# Reading a Nanobody Interface on a PadR N-Terminal Domain Protein, Step by Step

The target is the transcription regulator PadR N-terminal domain-containing protein from *Virgisporangium aliadipatigenens*.

Target sequence: MRRTTATMKVLTLLAKAGVEDRLWGRRICQLTNLGPGSVYPILERLEREGFVRGYRETEAPSGRPRRRYYELTRDGRLELAEAHATSVRATNGARRSTSFGWAP

Starting binder, a nanobody numbered sequentially along its chain: QVQLQESGGGLVQPGGSLRLSCAASGSTLSDYFNGWYRQAPGKQREPVAISFNPRVIEYAEPVKGRFTISRDNAQNKVYLQMNSLKPEDTAVYYCWLFQVSTLKTSWGQGTQVTVSS

The two are predicted to dock like this:
């Protein structure tokens, strides 16, 4: 995973979120103070890499489109923890230490 | 920068319990992810328990069901309750905090836990 400041801001924000604090693209832009030209490509890459999942709102209030919410996957949370540990492992053929023995 | 001090380590028999604590000074805990890592002799530091928010806590498989992470906001402390201790749990245990607003990580100096008869 690429660990730019903008990417880490988005990951960190998603890691703080719970079900009641669901985040959609425009809200992520507002809370990170990043533009859509930065946030949406970041979310697309993170989804492709399996660190984030998107899902649609099932019921939307009248007068607006359904939102696409984003959340971290388990792999995304663990990758964030590794990024902030003092030890970042080269992953060429070796298991990362932050993935050691994590419960499924 | 937050200063971290662990305590509560020591020598304990297999099957025993210890409660580690980590005192944070210089800021409140509300802006932090928190966790515990450990390092056994000759091994790399590994995660034990990480709390991302009150509803999202991850435990390493060898400790799940035996260890519980918690915190006390009034005392500005993070805890690791370790039950049913095994010789394999012998390590130096480190408190870990990540401040979300600054993207900065803080480590304690470590506390030794030894599980031996």
């Amino acid at each position: 995973m690429r660990r730019t400041t903008a990417t880490m801001k988005v990951l960190t924000l998603l890691a703080k979120a719970g079900v009641e604090d669901r985040l959609w693209g425009r809200r992520i832009c507002q809370l990170t103070n990043l533009g859509p030209g930065s946030v949406y490509p970041i979310l697309e890459r993170l989804e492709r890499e399996g660190f984030v999942r998107g899902y649609r709102e099932t019921e939307a209030p009248s007068g607006r489109p359904r939102r696409r919410y984003y959340e971290l996957t388990r792999d995304g949370r663990l990758e964030l923890a590794e990024a902030h540990a003092t030890s970042v492992r080269a992953t060429n053929g070796a298991r990362r230490s932050t993935s050691f023995g994590w419960a499924p | 920068q937050v200063q971290l001090q662990e305590s509560g380590g020591g020598l304990v028999q297999p099957g025993g319990s210890l409660r580690l604590s980590c005192a944070a000074s210089g800021s409140t805990l509300s802006d932090y992810f928190n966790g515990w890592y450990r390092q056994a002799p000759g091994k790399q530091r590994e995660p034990v328990a990480i709390s991302f928010n009150p509803r999202v806590i991850e435990y390493a498989e060898p400790v799940k069901g035996r260890f519980t992470i918690s915190r006390d906001n009034a005392q500005n402390k993070v805890y690791l309750q370790m039950n049913s201790l095994k010789p394999e749990d012998t390590a130096v245990y480190y408190c870990w905090l990540f401040q979300v607003s600054t993207l900065k990580t803080s480590w304690g100096q470590g506390t030794q836990v030894t599980v031996s008869s």

Every structure and every binding outcome below is computed, not measured, so read each effect as a prediction.

## CDR1 and CDR3 aromatics: positions 33 and 96

The first step is F33A. In the starting design, the binder's Phe33, in CDR1, rests its ring against the target's Thr12, Ala15 and Lys16. F33A is flagged as probably much looser than the current lead, which here is the starting design itself. The model finds no placement of the variant it can trust, so its new contacts cannot be read. A likely reason is size: alanine's single methyl group cannot cover the surface that a phenylalanine ring covers. The starting design stays in place.

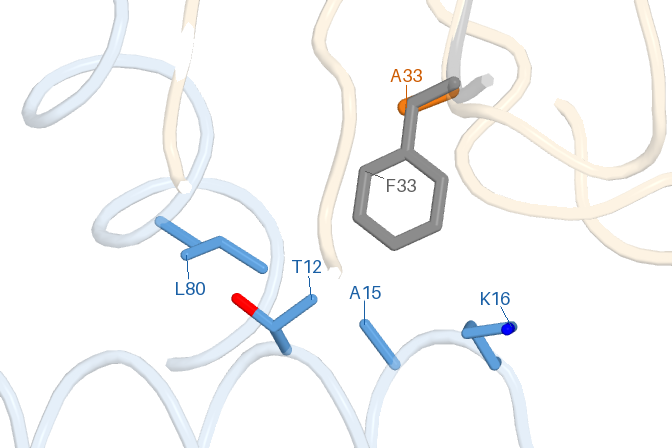
Close-up of F33A laid onto the earlier design's pose, with the old side chain in gray, the new one in orange and the target's Thr12, Ala15, Lys16 and Leu80 in blue. The close-ups each come from a single predicted structure, whose polar contacts are dashed; a bond that most other predictions lack is treated as absent in the text.

The next step, W96G, is in CDR3, where the binder's Trp96 packs against the target's His84. With W96G, the binder is predicted to hold the target about as tightly as before. Gly96 has no lasting contact of its own, and the whole pose shifts. The binder's Phe33 now reaches the target's Leu80 and His84, and its Leu103 reaches Met8. These new contacts may offset the lost one, though that is only an inference. The starting design remains the current lead.

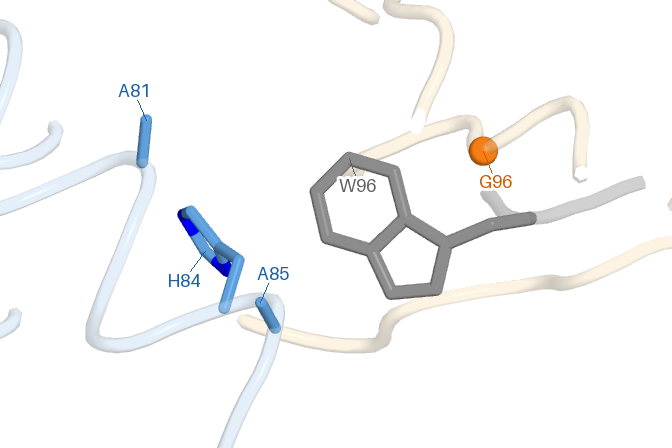
Close-up of W96G, with the target's Ala81, His84 and Ala85.

## CDR2 over Arg77: positions 52 and 56

Step three is F52W. The binder's Phe52, in CDR2, packs on the target's Arg77. Here F52W raises predicted binding, a plain improvement. Trp52 still covers Arg77 and now also lies against the target's Ala15, Leu80 and Ala81. The likely reason is that tryptophan's larger aromatic surface can bury more of this mostly nonpolar patch. F52W is carried forward, and the design containing it becomes the current lead.

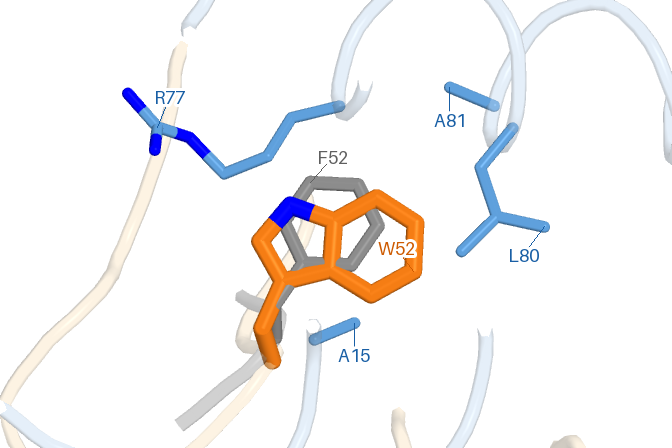
Close-up of F52W, with the target's Ala15, Arg77, Leu80 and Ala81.

Also in CDR2, the binder's Val56 packs on the same Arg77, and the fourth step is V56I. Owing to V56I, the complex is expected to stay about as strong as it was. Ile56 makes the same contact with Arg77 and no new one. Valine and isoleucine are both nonpolar and differ by one carbon, which probably explains why so little changes. V56I is not kept.

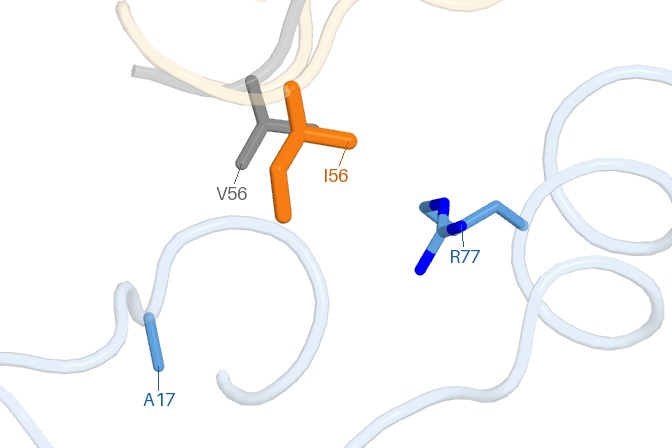
Close-up of V56I, with the target's Ala17 and Arg77.

## Back to His84, then the base of CDR2: positions 96 and 50

Step five returns to Trp96, still packed on the target's His84, with W96S. Computationally, the binder carrying W96S is predicted to bind less favorably than the current lead. Ser96 keeps no steady contact with the target, and nothing is gained elsewhere. Losing the aromatic surface over His84 may be the cost. Yet glycine lost the same contact in the earlier design without a clear penalty, so the contacts alone do not settle the matter. The lead is unchanged.

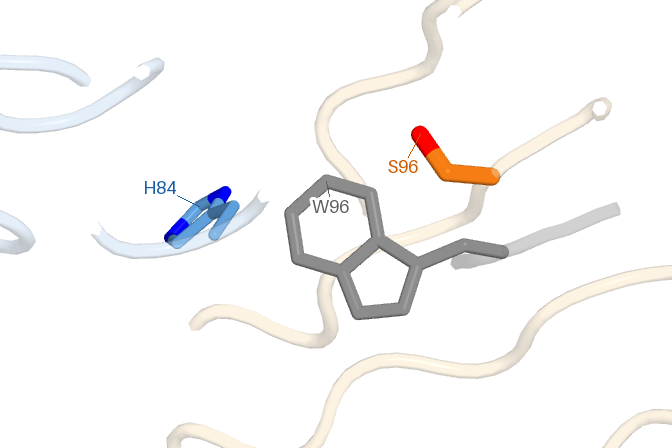
Close-up of W96S, with the target's His84.

Step six is I50P, in CDR2. In the current lead, the binder's Ile50 makes only slight contact with the target's Ala81. I50P is flagged as probably much looser than the current lead. No reliable placement emerges, so there are no new contacts to interpret. Because the old contact was so slight, the harm may come from proline's rigid ring disturbing the local backbone rather than from lost packing. I50P is dropped.

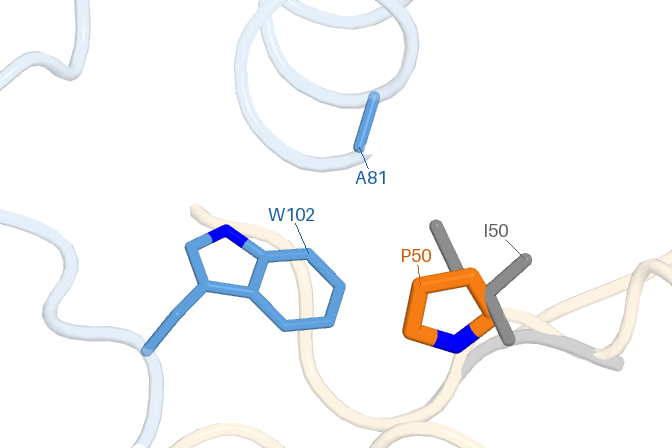
Close-up of I50P laid onto the earlier design's pose, with the target's Ala81 and Trp102.

## The Thr12–Lys16 stretch: positions 33, 53 and 105

Step seven is F33Q, at the CDR1 position where Phe33 packs on the target's Thr12, Ala15 and Lys16. With F33Q, the binder is predicted to hold the target less tightly. The side chain of Gln33 forms a hydrogen bond to the backbone of Thr12, but the packing is gone. Elsewhere, the binder's Pro47 loses its contact with the target's Glu82, and Glu58 loses its salt bridge with Arg74. One new polar contact probably does not repay the lost nonpolar surface. Phe33 stays for now.

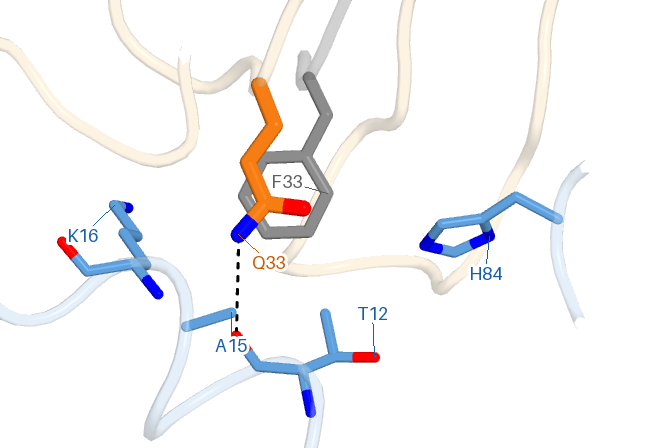
Close-up of F33Q, with the target's Thr12, Ala15, Lys16 and His84.

Step eight is N53M. The side chain of the binder's Asn53, in CDR2, hydrogen-bonds to the backbone of the target's Lys16. Here N53M lowers predicted binding by a large margin. The model cannot settle the variant into a dependable pose. Methionine's side chain is nonpolar and cannot replace asparagine's hydrogen bond, which is a plausible reason for the loss. Asn53 is retained.

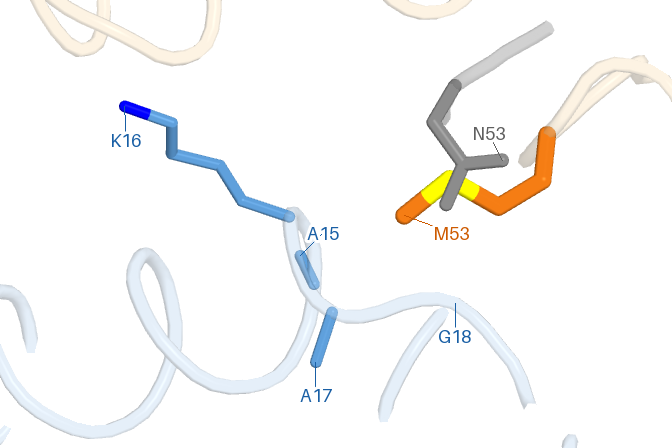
Close-up of N53M, with the target's Ala15, Lys16, Ala17 and Gly18.

Step nine makes two replacements together, F33I in CDR1 and T105S in CDR3. Phe33 packs on the target's Thr12, Ala15 and Lys16, while Thr105 only grazes His84. Owing to F33I and T105S, the complex is predicted to strengthen, again plainly. Ile33 touches its three old neighbors only lightly, whereas Ser105 hydrogen-bonds to His84. Around them, the binder's Ile50 packs on the target's Trp102, Glu58 hydrogen-bonds to Trp102, and Tyr59 pairs backbone to backbone with Ala103. Pro47 gives up Glu82. The added polar contacts may help, but the two replacements were never separated, so neither earns the credit alone. Both are carried forward in the new current lead.

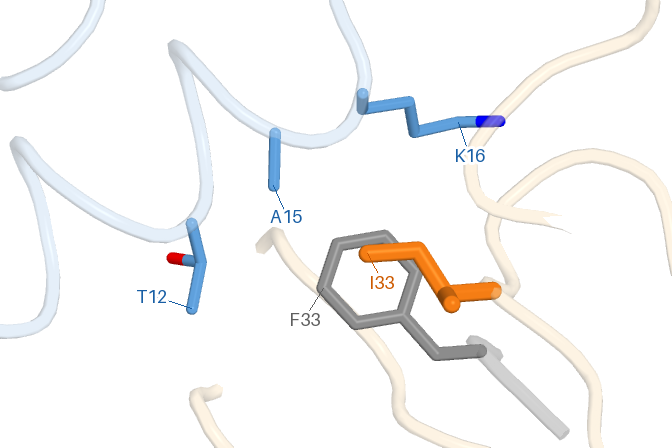
Close-up of F33I, with the target's Thr12, Ala15 and Lys16.

## From Lys16 to Met8: positions 53 and 103

Step ten pairs N53D in CDR2 with L103Y in CDR3. In the current lead, Asn53's side chain hydrogen-bonds to the backbone of the target's Ala15, Lys16 and Ala17, and also packs on Lys16. Leu103 packs on Met8, Lys9 and Thr12. Computationally, the binder carrying N53D and L103Y is predicted to bind far less favorably than the current lead. Asp53 keeps only a faint contact with Lys16, and Tyr103 keeps Lys9 and Thr12 but not Met8. The pose shifts: Pro47 and Ile50 leave the target's Trp102, and Arg55 loses its salt bridge with Glu20. Pro47 regains Glu82, and Glu61 gains a salt bridge with Arg74. The lost hydrogen bonds at position 53 may matter, but the pair cannot be untangled. Neither replacement is kept.

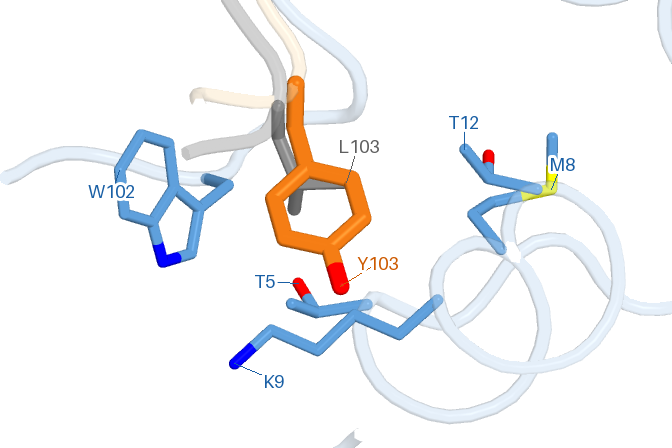
Close-up of L103Y, with the target's Thr5, Met8, Lys9, Thr12 and Trp102.

Step eleven is L103R alone, with Leu103 still packed on the target's Met8, Lys9 and Thr12. L103R is flagged as probably much looser than the current lead. Once more, no pose is trustworthy enough to show where the new side chain goes. Arginine brings a positive charge close to the positively charged Lys9, so repulsion is a reasonable suspect. Leu103 stays.

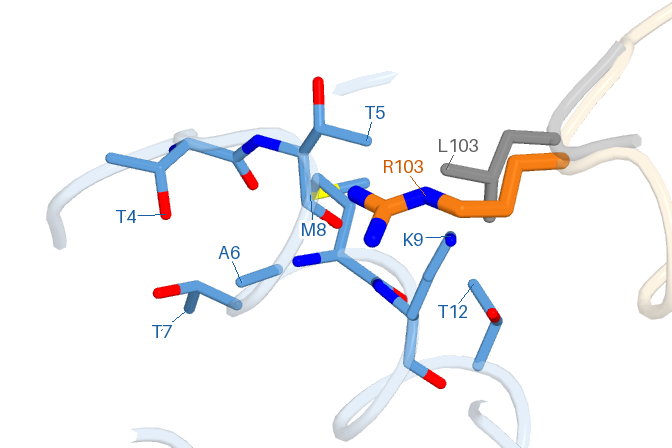
Close-up of L103R laid onto the earlier design's pose, with the target's Thr4, Thr5, Ala6, Thr7, Met8, Lys9 and Thr12.

## CDR1 and CDR2 beside Lys16: positions 31, 32 and 52

Step twelve is D31E. The binder's Asp31, in CDR1, makes a slight contact with the target's Lys16. With D31E, the binder is predicted to hold the target about equally tightly. Glu31 makes the same slight contact, while Tyr59 and Lys64 on the binder lose their contacts with the target's Ala103. Both side chains carry a negative charge, which may be why the exchange matters little. Asp31 remains.

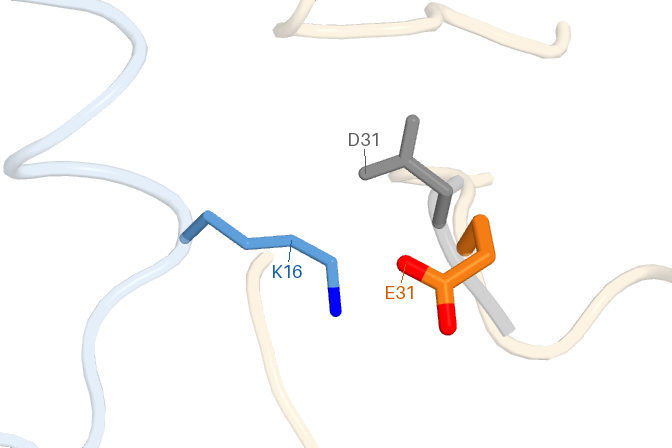
Close-up of D31E, with the target's Lys16.

Step thirteen combines Y32E in CDR1 with W52Q in CDR2. Tyr32 touches the target's Lys16 lightly, and Trp52 packs on Ala15, Arg77, Leu80 and Ala81. Here Y32E and W52Q together lower predicted binding by a large margin. The pose is too uncertain to interpret. The pair removes two aromatic rings, and the loss of Trp52's broad packing is a likely contributor, but nothing isolates it from Y32E. The current lead keeps both aromatics.

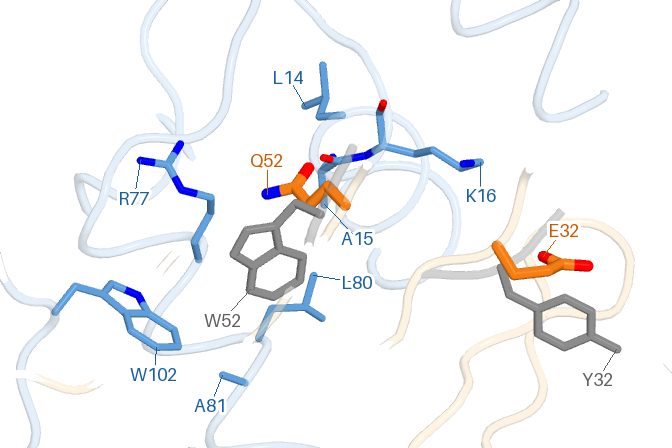
Close-up of W52Q and Y32E laid onto the earlier design's pose, with the target's Leu14, Ala15, Lys16, Arg77, Leu80, Ala81 and Trp102.

## CDR3 between Thr12 and His84: positions 98, 100, 96 and 103

Step fourteen is F98N. The binder's Phe98 packs on the target's Thr12 and His84. Owing to F98N, the complex is predicted to strengthen plainly. Asn98 itself only skims Thr12 and His84. Elsewhere, Tyr32's backbone now hydrogen-bonds to Lys16, and Gln44 hydrogen-bonds to Arg89, though the binder's Arg71 also comes near the like-charged Lys16. The smaller, polar side chain may permit a better overall fit, but its own contacts do not show why. F98N joins the current lead.

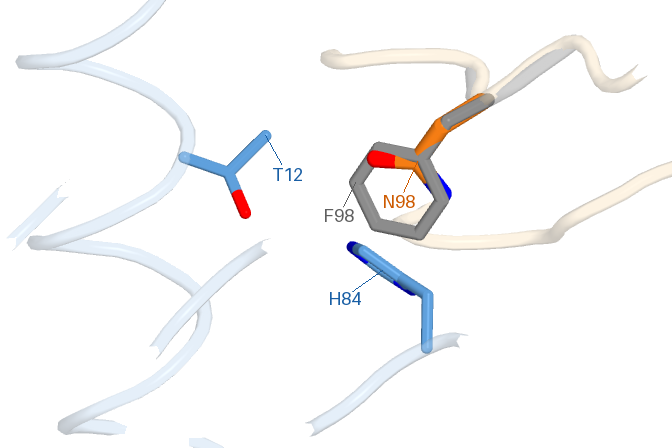
Close-up of F98N, with the target's Thr12 and His84.

Step fifteen is V100F. The binder's Val100 packs on the target's Thr12 and Lys16. Computationally, the binder carrying V100F is predicted to bind far less favorably than the current lead. Phe100 keeps both contacts and adds Leu13, but Tyr32's backbone hydrogen bond to Lys16 disappears. Arg71 also moves out of Lys16's reach, which should help if anything. The larger ring may simply be too bulky here. Val100 is kept.

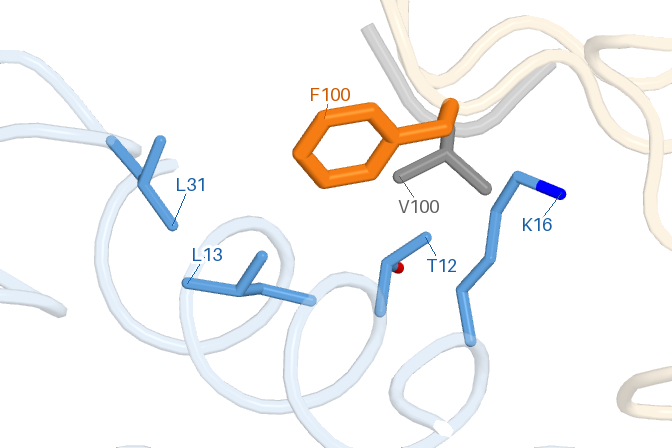
Close-up of V100F, with the target's Thr12, Leu13, Lys16 and Leu31.

Step sixteen is W96T, with Trp96 again packed on the target's His84. W96T is flagged as probably looser than the current lead. Thr96 only brushes His84, although Tyr37 and Asn98 now pack there and Asn98 adds a hydrogen bond. In exchange, Gln44 loses Arg89, Arg45 loses Val88, and Glu58 loses its hydrogen bond to Trp102. Threonine's small side chain probably cannot replace the broad tryptophan surface. Trp96 stays.

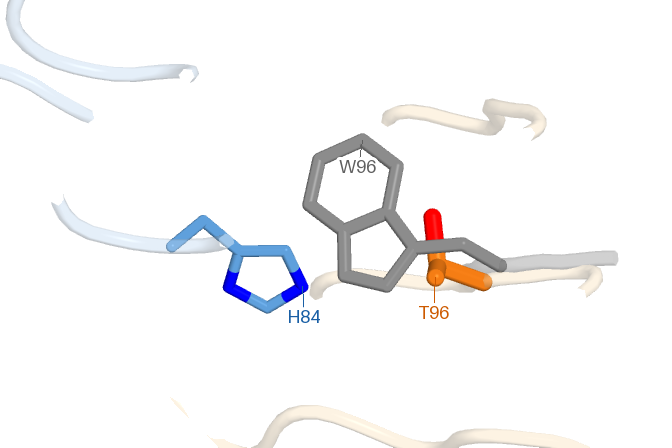
Close-up of W96T, with the target's His84.

Step seventeen is L103S, where Leu103 packs on the target's Met8, Lys9 and Thr12. With L103S, the binder is predicted to hold the target more tightly, a plain gain. Ser103's side chain hydrogen-bonds to the backbone of Met8 and to Thr12, while still packing on Met8 and Lys9. Asn98 also gains a hydrogen bond to His84. A small, uncharged polar side chain seems to suit this spot. L103S is carried forward.

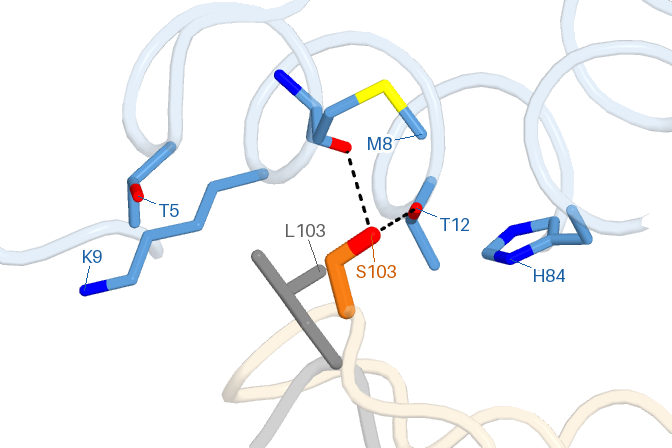
Close-up of L103S, with the target's Thr5, Met8, Lys9, Thr12 and His84.

## The CDR2 edge by Ala103: position 59

Step eighteen is Y59G. The binder's Tyr59 meets the target's Ala103 through a backbone-to-backbone hydrogen bond. Here Y59G keeps predicted binding about steady. Gly59 has no lasting contact, and the target's Trp102 loses both its packing with Trp52 and its hydrogen bond with Glu58. The old contact did not use tyrosine's side chain, which may partly explain the small effect, but the other losses leave the steady result unexplained. Y59G is not adopted.

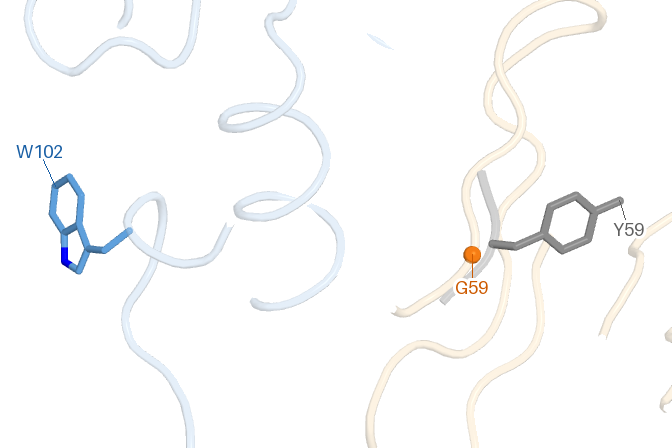
Close-up of Y59G, with the target's Trp102.

The overall best is therefore the design reached with L103S. It carries F33I, F52W, F98N, L103S and T105S, and is predicted to bind far better than the starting design.

Final binder: QVQLQESGGGLVQPGGSLRLSCAASGSTLSDYINGWYRQAPGKQREPVAISWNPRVIEYAEPVKGRFTISRDNAQNKVYLQMNSLKPEDTAVYYCWLNQVSTSKSSWGQGTQVTVSS

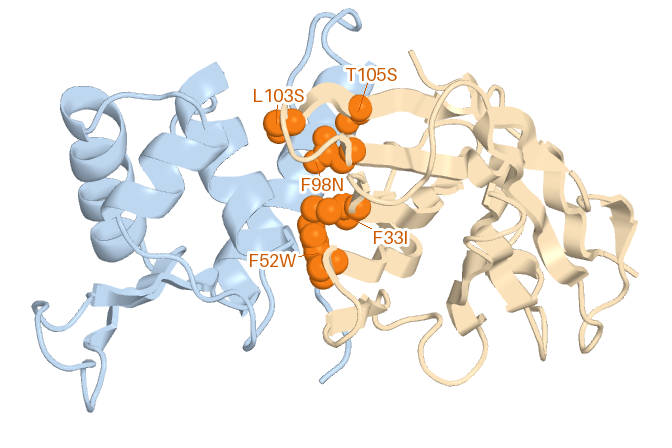
The whole final complex, with the target in pale blue, the binder in pale orange and the side chains that differ from the start as orange spheres.

## What this target wants from a binder

The predictions favor a broad aromatic side chain at position 52, where tryptophan covers the target's Ala15, Arg77, Leu80 and Ala81. Position 33 favors a sizable nonpolar side chain near Thr12, Ala15 and Lys16: alanine and glutamine both fare worse than phenylalanine. Isoleucine is acceptable there, though it was tried only alongside T105S.

Asparagine at 53 appears valuable for its side-chain hydrogen bonds to the target's backbone around Lys16. Methionine fares far worse, and aspartate does too, though only in company with L103Y. Position 103, near Met8, Lys9 and Thr12, favors small, polar and uncharged serine over leucine, and arginine looks especially unfavorable. Position 98 favors asparagine over phenylalanine, while position 100 favors compact valine over phenylalanine.

At 96, tryptophan over His84 is the safer choice. Serine and threonine both weaken the prediction, while glycine's neutral result came in the starting design and may not transfer. Serine at 105 can hydrogen-bond to His84, but its separate value is unknown. Positions 31, 56 and 59 tolerate the replacements tried.

The main things to avoid are proline at 50, added positive charge beside Lys9, and giving up nonpolar cover near Ala15 for a lone polar contact.